# Side-chain swaps in a nanobody against the calponin-homology domain of nuclear anchorage protein 1

The target is the calponin-homology (CH) domain of nuclear anchorage protein 1 from Caenorhabditis elegans.

Target sequence: KAQKNTFTRWINFHLEEHSSSGRIEDLFEDIRDGVLLCHLIEVLTGEALAVHKGRVSKRVHHIANLTTALTVLRRRGLELINNNAADIADGNPRIVLGLIWQIILHFQ

Starting nanobody (VHH), numbered sequentially along the chain: QLQLVESGGGLVQAGGSLRLSCTASGSTHAMGWFRQGPGKEREFVAVIRWSSGRTYYVDSVKGRFTISRDNAKNTLYLQMNSLKSEDTAVYYCAALSAEQKQEMYWGKGTRVTVSS

Co-folded model of the target and the binder:
């Protein structure tokens, strides 16, 4: 819980640089559609990512966004073993925190 | 599920030293320490990547704290020297699991009190 707040502040600090992004208010819910994660990666890497942001939000679009994000992270050198988009789309707290911690460790 | 057990906390005078230990029940990619002082948010302190031994520290502890590991005992250490009252906190061991999925786990914490 306290760890959730620390990571949320780090993410929002970086999302502030994104011209069209929202912010994390509830990390385990707000990460699930993959949009904010993709925006974070765009800020951290300078790459443009294809993001599905439609008003009708479906799991297939969440999985697509998360898969895009994980693919870019792996290409950038993060060793993401057995991480999959489904666990993040489900909002699994330990997996989400683990992923964010790996991102922080890589880009800080 | 990965279990993390901390020990070594206690009461110490300013300028003194303590060594914290944390034993993990399984394989990890990284282990580190966070701390939460009275009325404060939990903050990152230090981390070691398990295979490479590469370390990173928050600026406020650089030169005073040393993180290390013993691979054979699956144990993480934090040597804390030149302790200041600002270092008073509950210190939490954290780990990134390497077993099935990369999940974050942490222990129950060990209390460090630095008196003047």
């Amino acid at each position: 819980k306290a760890q959730k707040n620390t990571f949320t502040r780090w993410i929002n600090f970086h999302l502030e640089e994104h011209s069209s992004s929202g912010r994390i208010e509830d990390l385990f819910e707000d990460i699930r559609d993959g949009v904010l994660l993709c925006h974070l990666i765009e800020v951290l890497t300078g790459e443009a990512l294809a993001v599905h942001k439609g008003r009708v939000s479906k799991r297939v679009h969440h999985i697509a966004n998360l898969t895009t994000a994980l693919t870019v992270l792996r290409r950038r050198g993060l060793e993401l073993i057995n991480n999959n988009a489904a666990d993040i789309a489900d909002g699994n707290p330990r997996i989400v925190l683990g992923l964010i911690w790996q991102i922080i460790l890589h880009f800080q | 599920q990965l279990q993390l057990v901390e020990s070594g906390g206690g009461l110490v005078q300013a300028g003194g030293s303590l060594r914290l230990s944390c034993t993990a029940s399984g394989s990890t990619h990284a282990m580190g320490w966070f701390r939460q002082g009275p009325g404060k948010e939990r903050e990152f302190v230090a981390v070691i990547r398990w295979s490479s031994g590469r370390t990173y520290y928050v600026d406020s502890v650089k030169g005073r704290f040393t993180i290390s590991r013993d691979n054979a005992k699956n144990t993480l250490y934090l040597q804390m020297n030149s302790l200041k009252s600002e270092d008073t906190a509950v210190y939490y061991c954290a780990a990134l699991s390497a077993e099935q999925k990369q999940e974050m786990y942490w222990g129950k914490g060990t209390r460090v009190t630095v008196s003047s």

All structures and binding outcomes here are predictions, with no affinity measurements behind them.

## 1. Y105->N

Swapping binder Y105->N lowers predicted affinity. The tyrosine lies against target R94, which the shorter asparagine hardly reaches. Binder M104 also loses a backbone hydrogen bond to R94, and binder L96 and Q102 lose their packing against target W101 and L80, respectively. The ring probably both covers the long arginine side chain and steadies the surrounding loop. The starting design remains the parent, the best design so far and the basis for the next candidate.

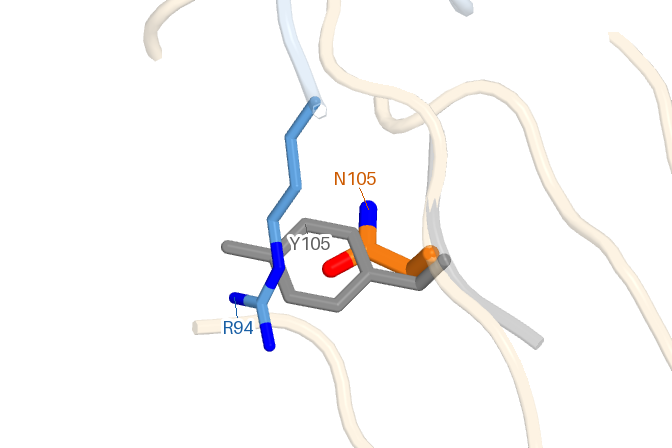
Binder Y105->N beside target R94, with the old side chain in gray, the new one in orange and the target in blue. Each close-up shows one of several predicted models, with close polar atoms joined by dashes; the text goes by what most predictions agree on, which may be fewer bonds.

## 2. Q102->G

With binder Q102->G, the candidate is predicted to bind more weakly. The glutamine hydrogen-bonds to the backbone of target E79 and I81 and to the target's own Q102, while resting against L80 and I81. Glycine offers only a backbone-to-backbone bond with I81. Nearby, a backbone bond from binder K101 to target N83 appears as one from binder Q100 to target N82 disappears. Backbone contacts apparently cannot replace the side chain, and glutamine stays.

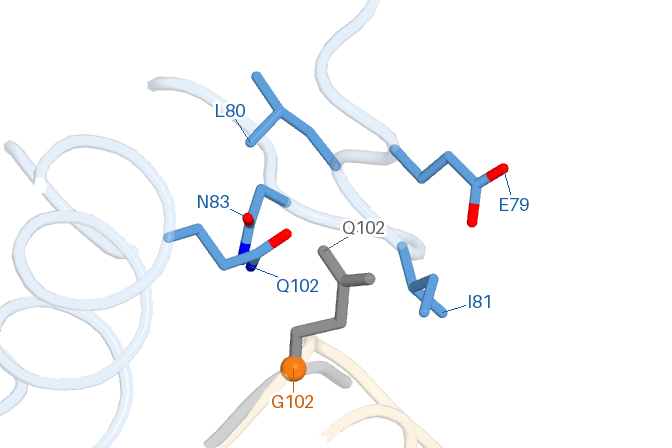
Binder Q102->G with target E79, L80, I81, N83 and Q102.

## 3. R49->Y

Predicted binding is stronger after binder R49->Y. Neither residue makes much contact: arginine grazes target L105 and H106, and tyrosine only L105. Elsewhere, binder H29 settles against target E79, binder F44 meets target L105, and binder Q102 gains a backbone hydrogen bond to target N83. Binder Y56 leaves target Q108, and the bond between the two Q102 residues is lost. The benefit may come indirectly from a shift in how the nanobody sits. This candidate becomes the parent.

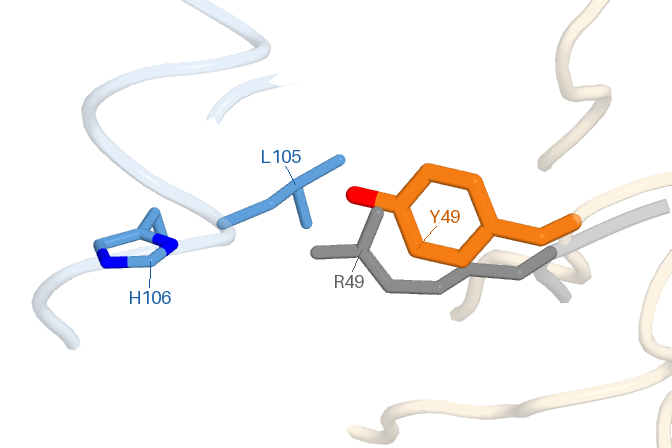
Binder R49->Y with target L105 and H106.

## 4. A95->L and L96->I

Together, binder A95->L and L96->I raise predicted affinity. Position 95 only brushes target W101 with either side chain. At 96, isoleucine keeps leucine's packing against target W101 and Q102 but gives up G98. Target Q102 also gains hydrogen bonds from binder H29 and Q102. The altered aliphatic side chains may position these polar groups better, although neither swap can be credited alone. Both are carried forward.

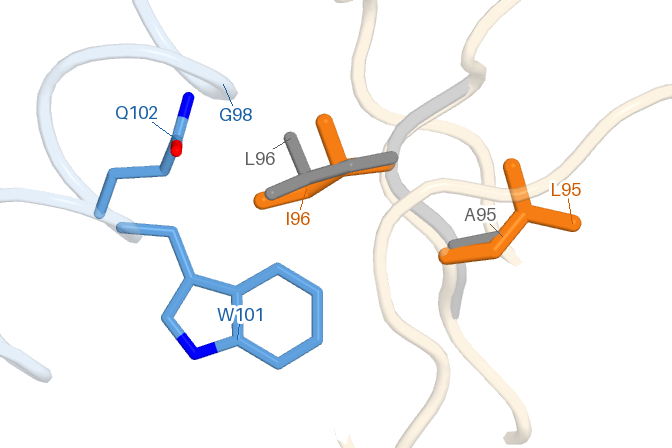
Binder A95->L and L96->I with target G98, W101 and Q102.

## 5. Y49->R

The reversal, binder Y49->R, weakens predicted binding. Tyrosine sits at the fringe of target L105, arginine at the fringe of L105 and H106, and no other contact changes. The preference for tyrosine thus holds in a second background, though the contacts do not explain it. The parent keeps Y49.

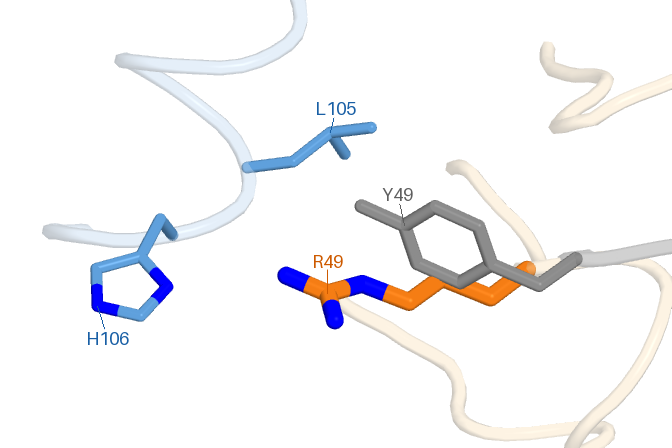
Binder Y49->R with target L105 and H106.

## 6. Q102->V

Predicted affinity is far lower with binder Q102->V. Valine touches target L80 and Q102 and retains the backbone bond to N83, but it cannot form glutamine's hydrogen bonds to target E79, I81 and Q102. Binder K101 trades packing against target I95 for N82, and binder Y49 closes on target L105. A short, branched, nonpolar side chain probably leaves the target's polar groups without partners and may also distort the binder loop. The swap is dropped.

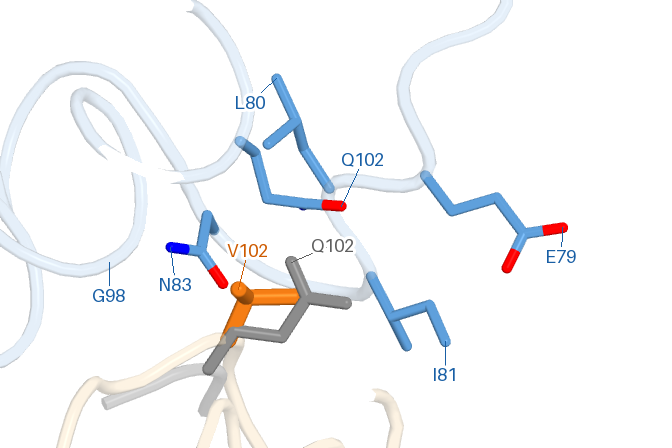
Binder Q102->V with target E79, L80, I81, N83, G98 and Q102.

## 7. G32->E

The candidate carrying binder G32->E is predicted to bind much more weakly. In the parent, glycine lies just within reach of target W101. The variant has no reliably modelled binding position, so its contacts cannot be read. A plausible cause is that glutamate forces both bulk and charge into a narrow space beside the indole ring. The parent is unchanged.

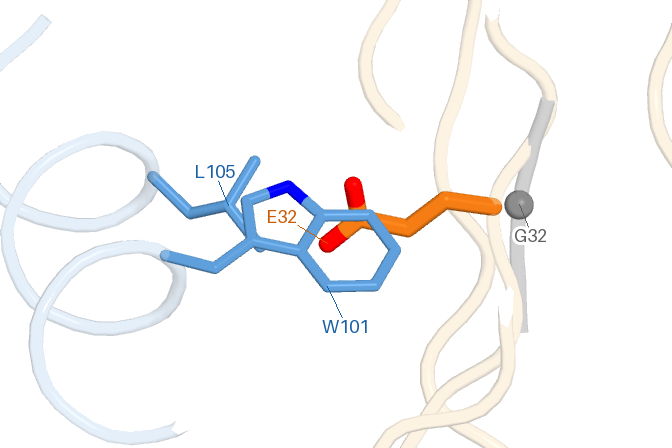
Binder G32->E, overlaid on the parent's pose, with target W101 and L105.

## 8. G32->Y

Binder G32->Y also gives a large drop in predicted affinity. An aromatic ring could in principle stack with target W101, which glycine scarcely contacts, but again the complex cannot be placed with confidence. Since a neutral side chain fares poorly too, lack of room is a likelier common cause than charge. G32 is retained.

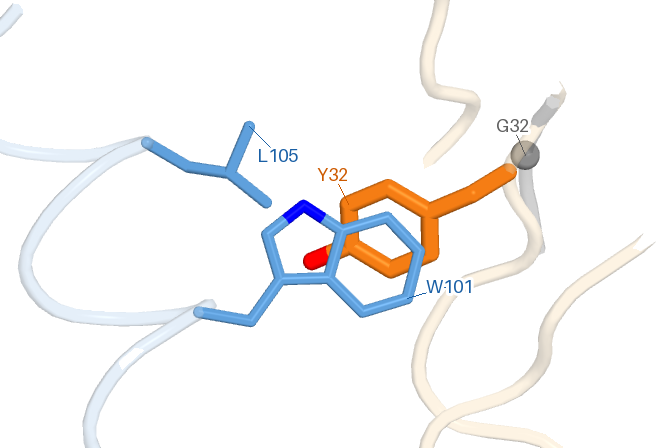
Binder G32->Y, overlaid on the parent's pose, with target W101 and L105.

## 9. A30->L

After binder A30->L, the nanobody is predicted to bind more tightly. Alanine has no consistent contact with the target, whereas leucine reaches W101 and L105, one turn apart on a target helix. Binder I96 also picks up target G98, while binder V47 loses W101. The longer aliphatic side chain appears to cover hydrophobic surface that alanine cannot reach. This candidate is the new parent.

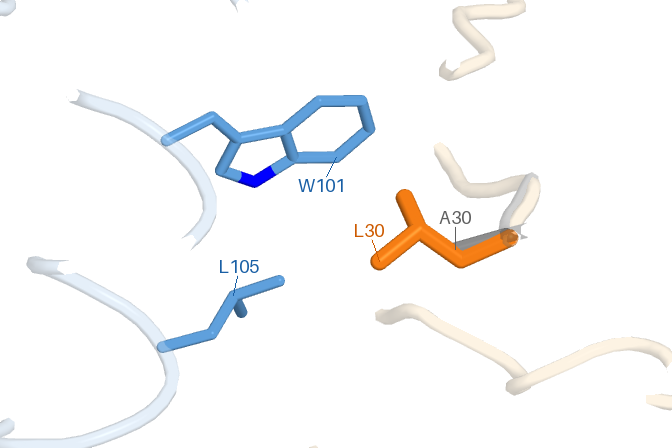
Binder A30->L with target W101 and L105.

## 10. G32->S

Predicted binding is weaker with binder G32->S. Serine turns glycine's marginal contact with target W101 into a hydrogen bond, and binder F44 gains packing against the same ring. However, binder L30 loses target W101, binder F34 loses target F7, and binder R42 loses target A2. Even a small side chain seems to disturb the surrounding fit by more than a hydrogen bond repays. The parent keeps glycine.

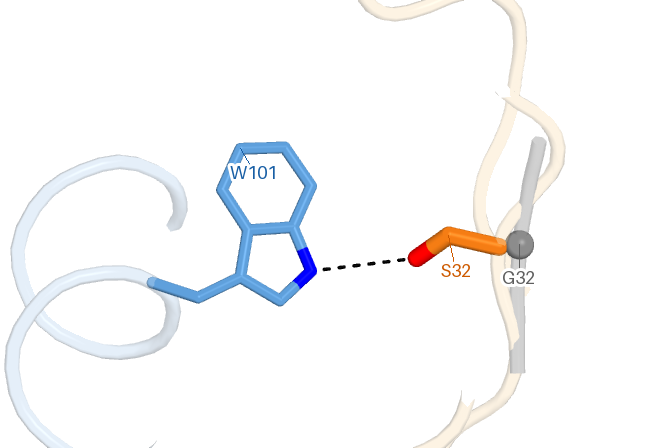
Binder G32->S with target W101.

## 11. K101->L

The binder swap K101->L lowers predicted affinity. Lysine forms a salt bridge with target D87, hydrogen-bonds to the backbone of N82, and lies along N83, D87 and I95. Leucine preserves only the I95 contact. It can stand in for part of lysine's hydrocarbon stem, but the loss of the charged tip probably accounts for the result. The swap is not kept.

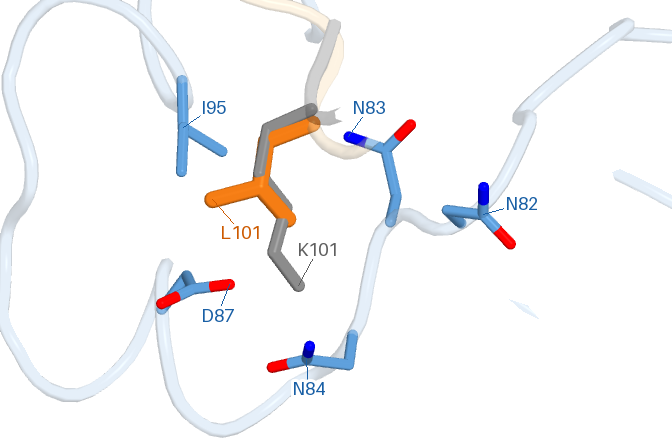
Binder K101->L with target N82, N83, N84, D87 and I95.

## 12. Q102->H

With binder Q102->H, predicted binding is weaker than the parent's. Histidine packs against and hydrogen-bonds to target N82, abandoning glutamine's contacts with target E79, L80, I81, N83 and Q102. Target N82 also gains a backbone bond from binder E99 but loses its bond from binder K101. Polarity alone appears insufficient, perhaps because the rigid ring cannot place a donor and an acceptor where the flexible amide does. Glutamine remains.

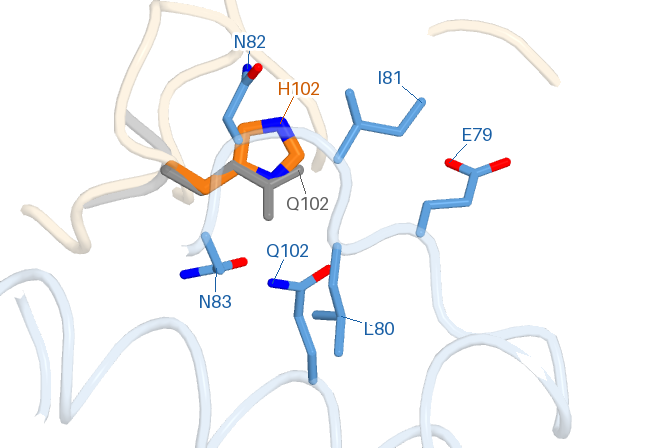
Binder Q102->H with target E79, L80, I81, N82, N83 and Q102.

## 13. H29->Y and L30->I

Combining binder H29->Y and L30->I leaves predicted affinity about the same. Histidine rests against target E79 and hydrogen-bonds to target Q102; tyrosine rests against both and bonds to E79 instead. Isoleucine covers target W101 and L105 as leucine does, and binder V47 regains W101. These look like comparable ways of covering the same surface, although a gain from one swap could mask a loss from the other. The parent stays as it is.

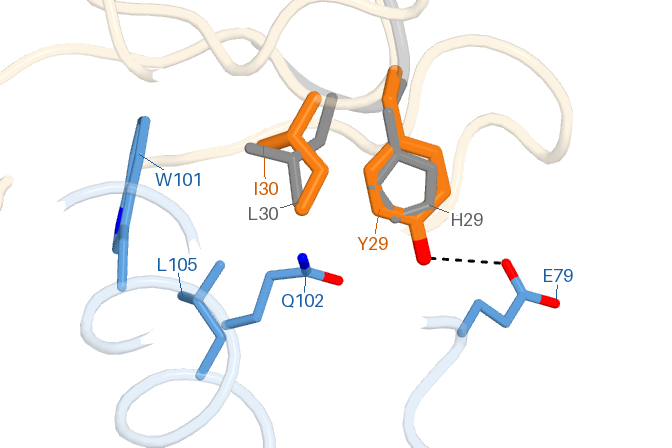
Binder H29->Y and L30->I with target E79, W101, Q102 and L105.

## 14. K101->Y

A candidate with binder K101->Y is predicted to bind more weakly. Tyrosine still lies against target D87 and I95, but the salt bridge to D87, the bond to the N82 backbone and the packing against N83 are gone. As with leucine, the result suggests that surface contact does not substitute for a positive charge facing the aspartate. K101 is retained.

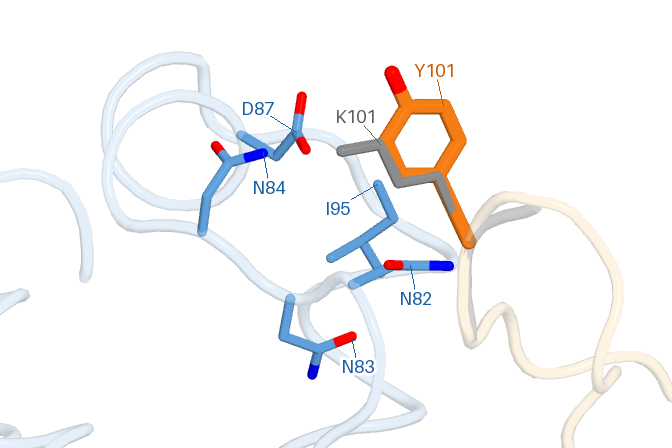
Binder K101->Y with target N82, N83, N84, D87 and I95.

## 15. H29->T and Q102->G

Predicted affinity is lower when binder H29->T accompanies Q102->G. Threonine loses histidine's contact with target E79 and only skims target Q102. Glycine gives up glutamine's hydrogen bonds, leaving faint contacts around target I81, N83 and the nearby helix. Binder Q100 and K101 lose their bonds to target N82, although K101 gains a backbone bond to N83. The outcome agrees with candidate 2, but the share due to threonine cannot be separated. Neither swap is kept.

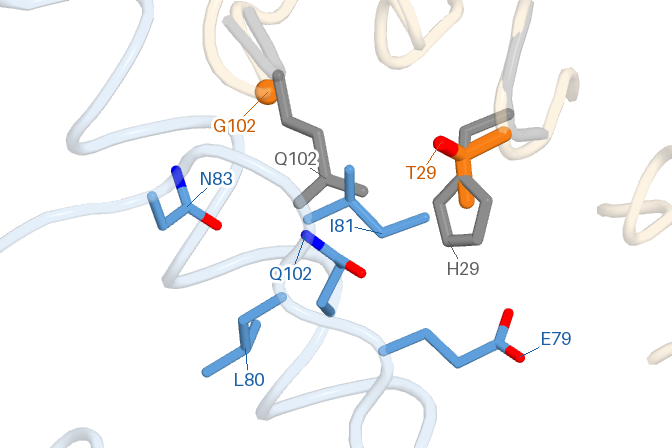
Binder H29->T and Q102->G with target E79, L80, I81, N83 and Q102.

## 16. L30->W and K101->N

Pairing binder L30->W with K101->N makes predicted binding far weaker. In the parent, L30 covers target W101 and L105, and K101 pairs with target D87. The variant's placement is too uncertain to assign new contacts. Tryptophan may be too bulky, and asparagine lacks lysine's reach and charge, but either or both could be responsible. The parent is retained.

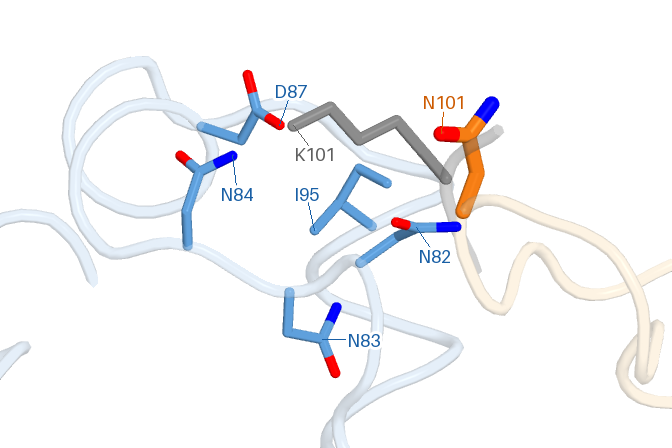
Binder K101->N with target N82, N83, N84, D87 and I95.

## The resulting design

Candidate 9 is the best overall. It carries A30->L, R49->Y, A95->L and L96->I, and is predicted to bind far more tightly than the starting nanobody, with a confidently modelled interface.

Final sequence: QLQLVESGGGLVQAGGSLRLSCTASGSTHLMGWFRQGPGKEREFVAVIYWSSGRTYYVDSVKGRFTISRDNAKNTLYLQMNSLKSEDTAVYYCALISAEQKQEMYWGKGTRVTVSS

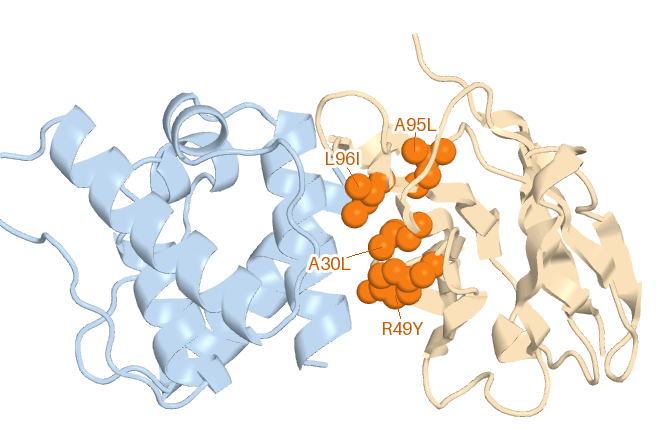
The whole final complex, with the target in pale blue, the binder in pale orange and the side chains that differ from the start as orange spheres.

## What the predictions favor

The predictions favor close hydrophobic cover of the target helix bearing W101 and L105. Binder L30, F34, A94, I96 and M104 surround target W101, while binder L30, F44 and V47 meet target L105. A medium-sized aliphatic residue suits position 30, and L95 with I96 is favored as a pair. Tyrosine is preferred to asparagine at binder position 105, against target R94, and to arginine at 49, where it makes little direct contact.

Along the target loop from E79 to N83 and at nearby D87, specific polar partners are favored. Binder position 102 does best with glutamine, whose amide reaches the target backbone, and position 101 with lysine, whose charge pairs with D87. Binder H29 contacts target E79 and Q102, and tyrosine is tolerated there alongside I30. Binder E41 adds a salt bridge to target R9, although no swap tests its value.

The changes to avoid are those that remove the charge at binder position 101, replace the glutamine at 102, or add a side chain at 32, where even a serine that gains a hydrogen bond lowers predicted affinity.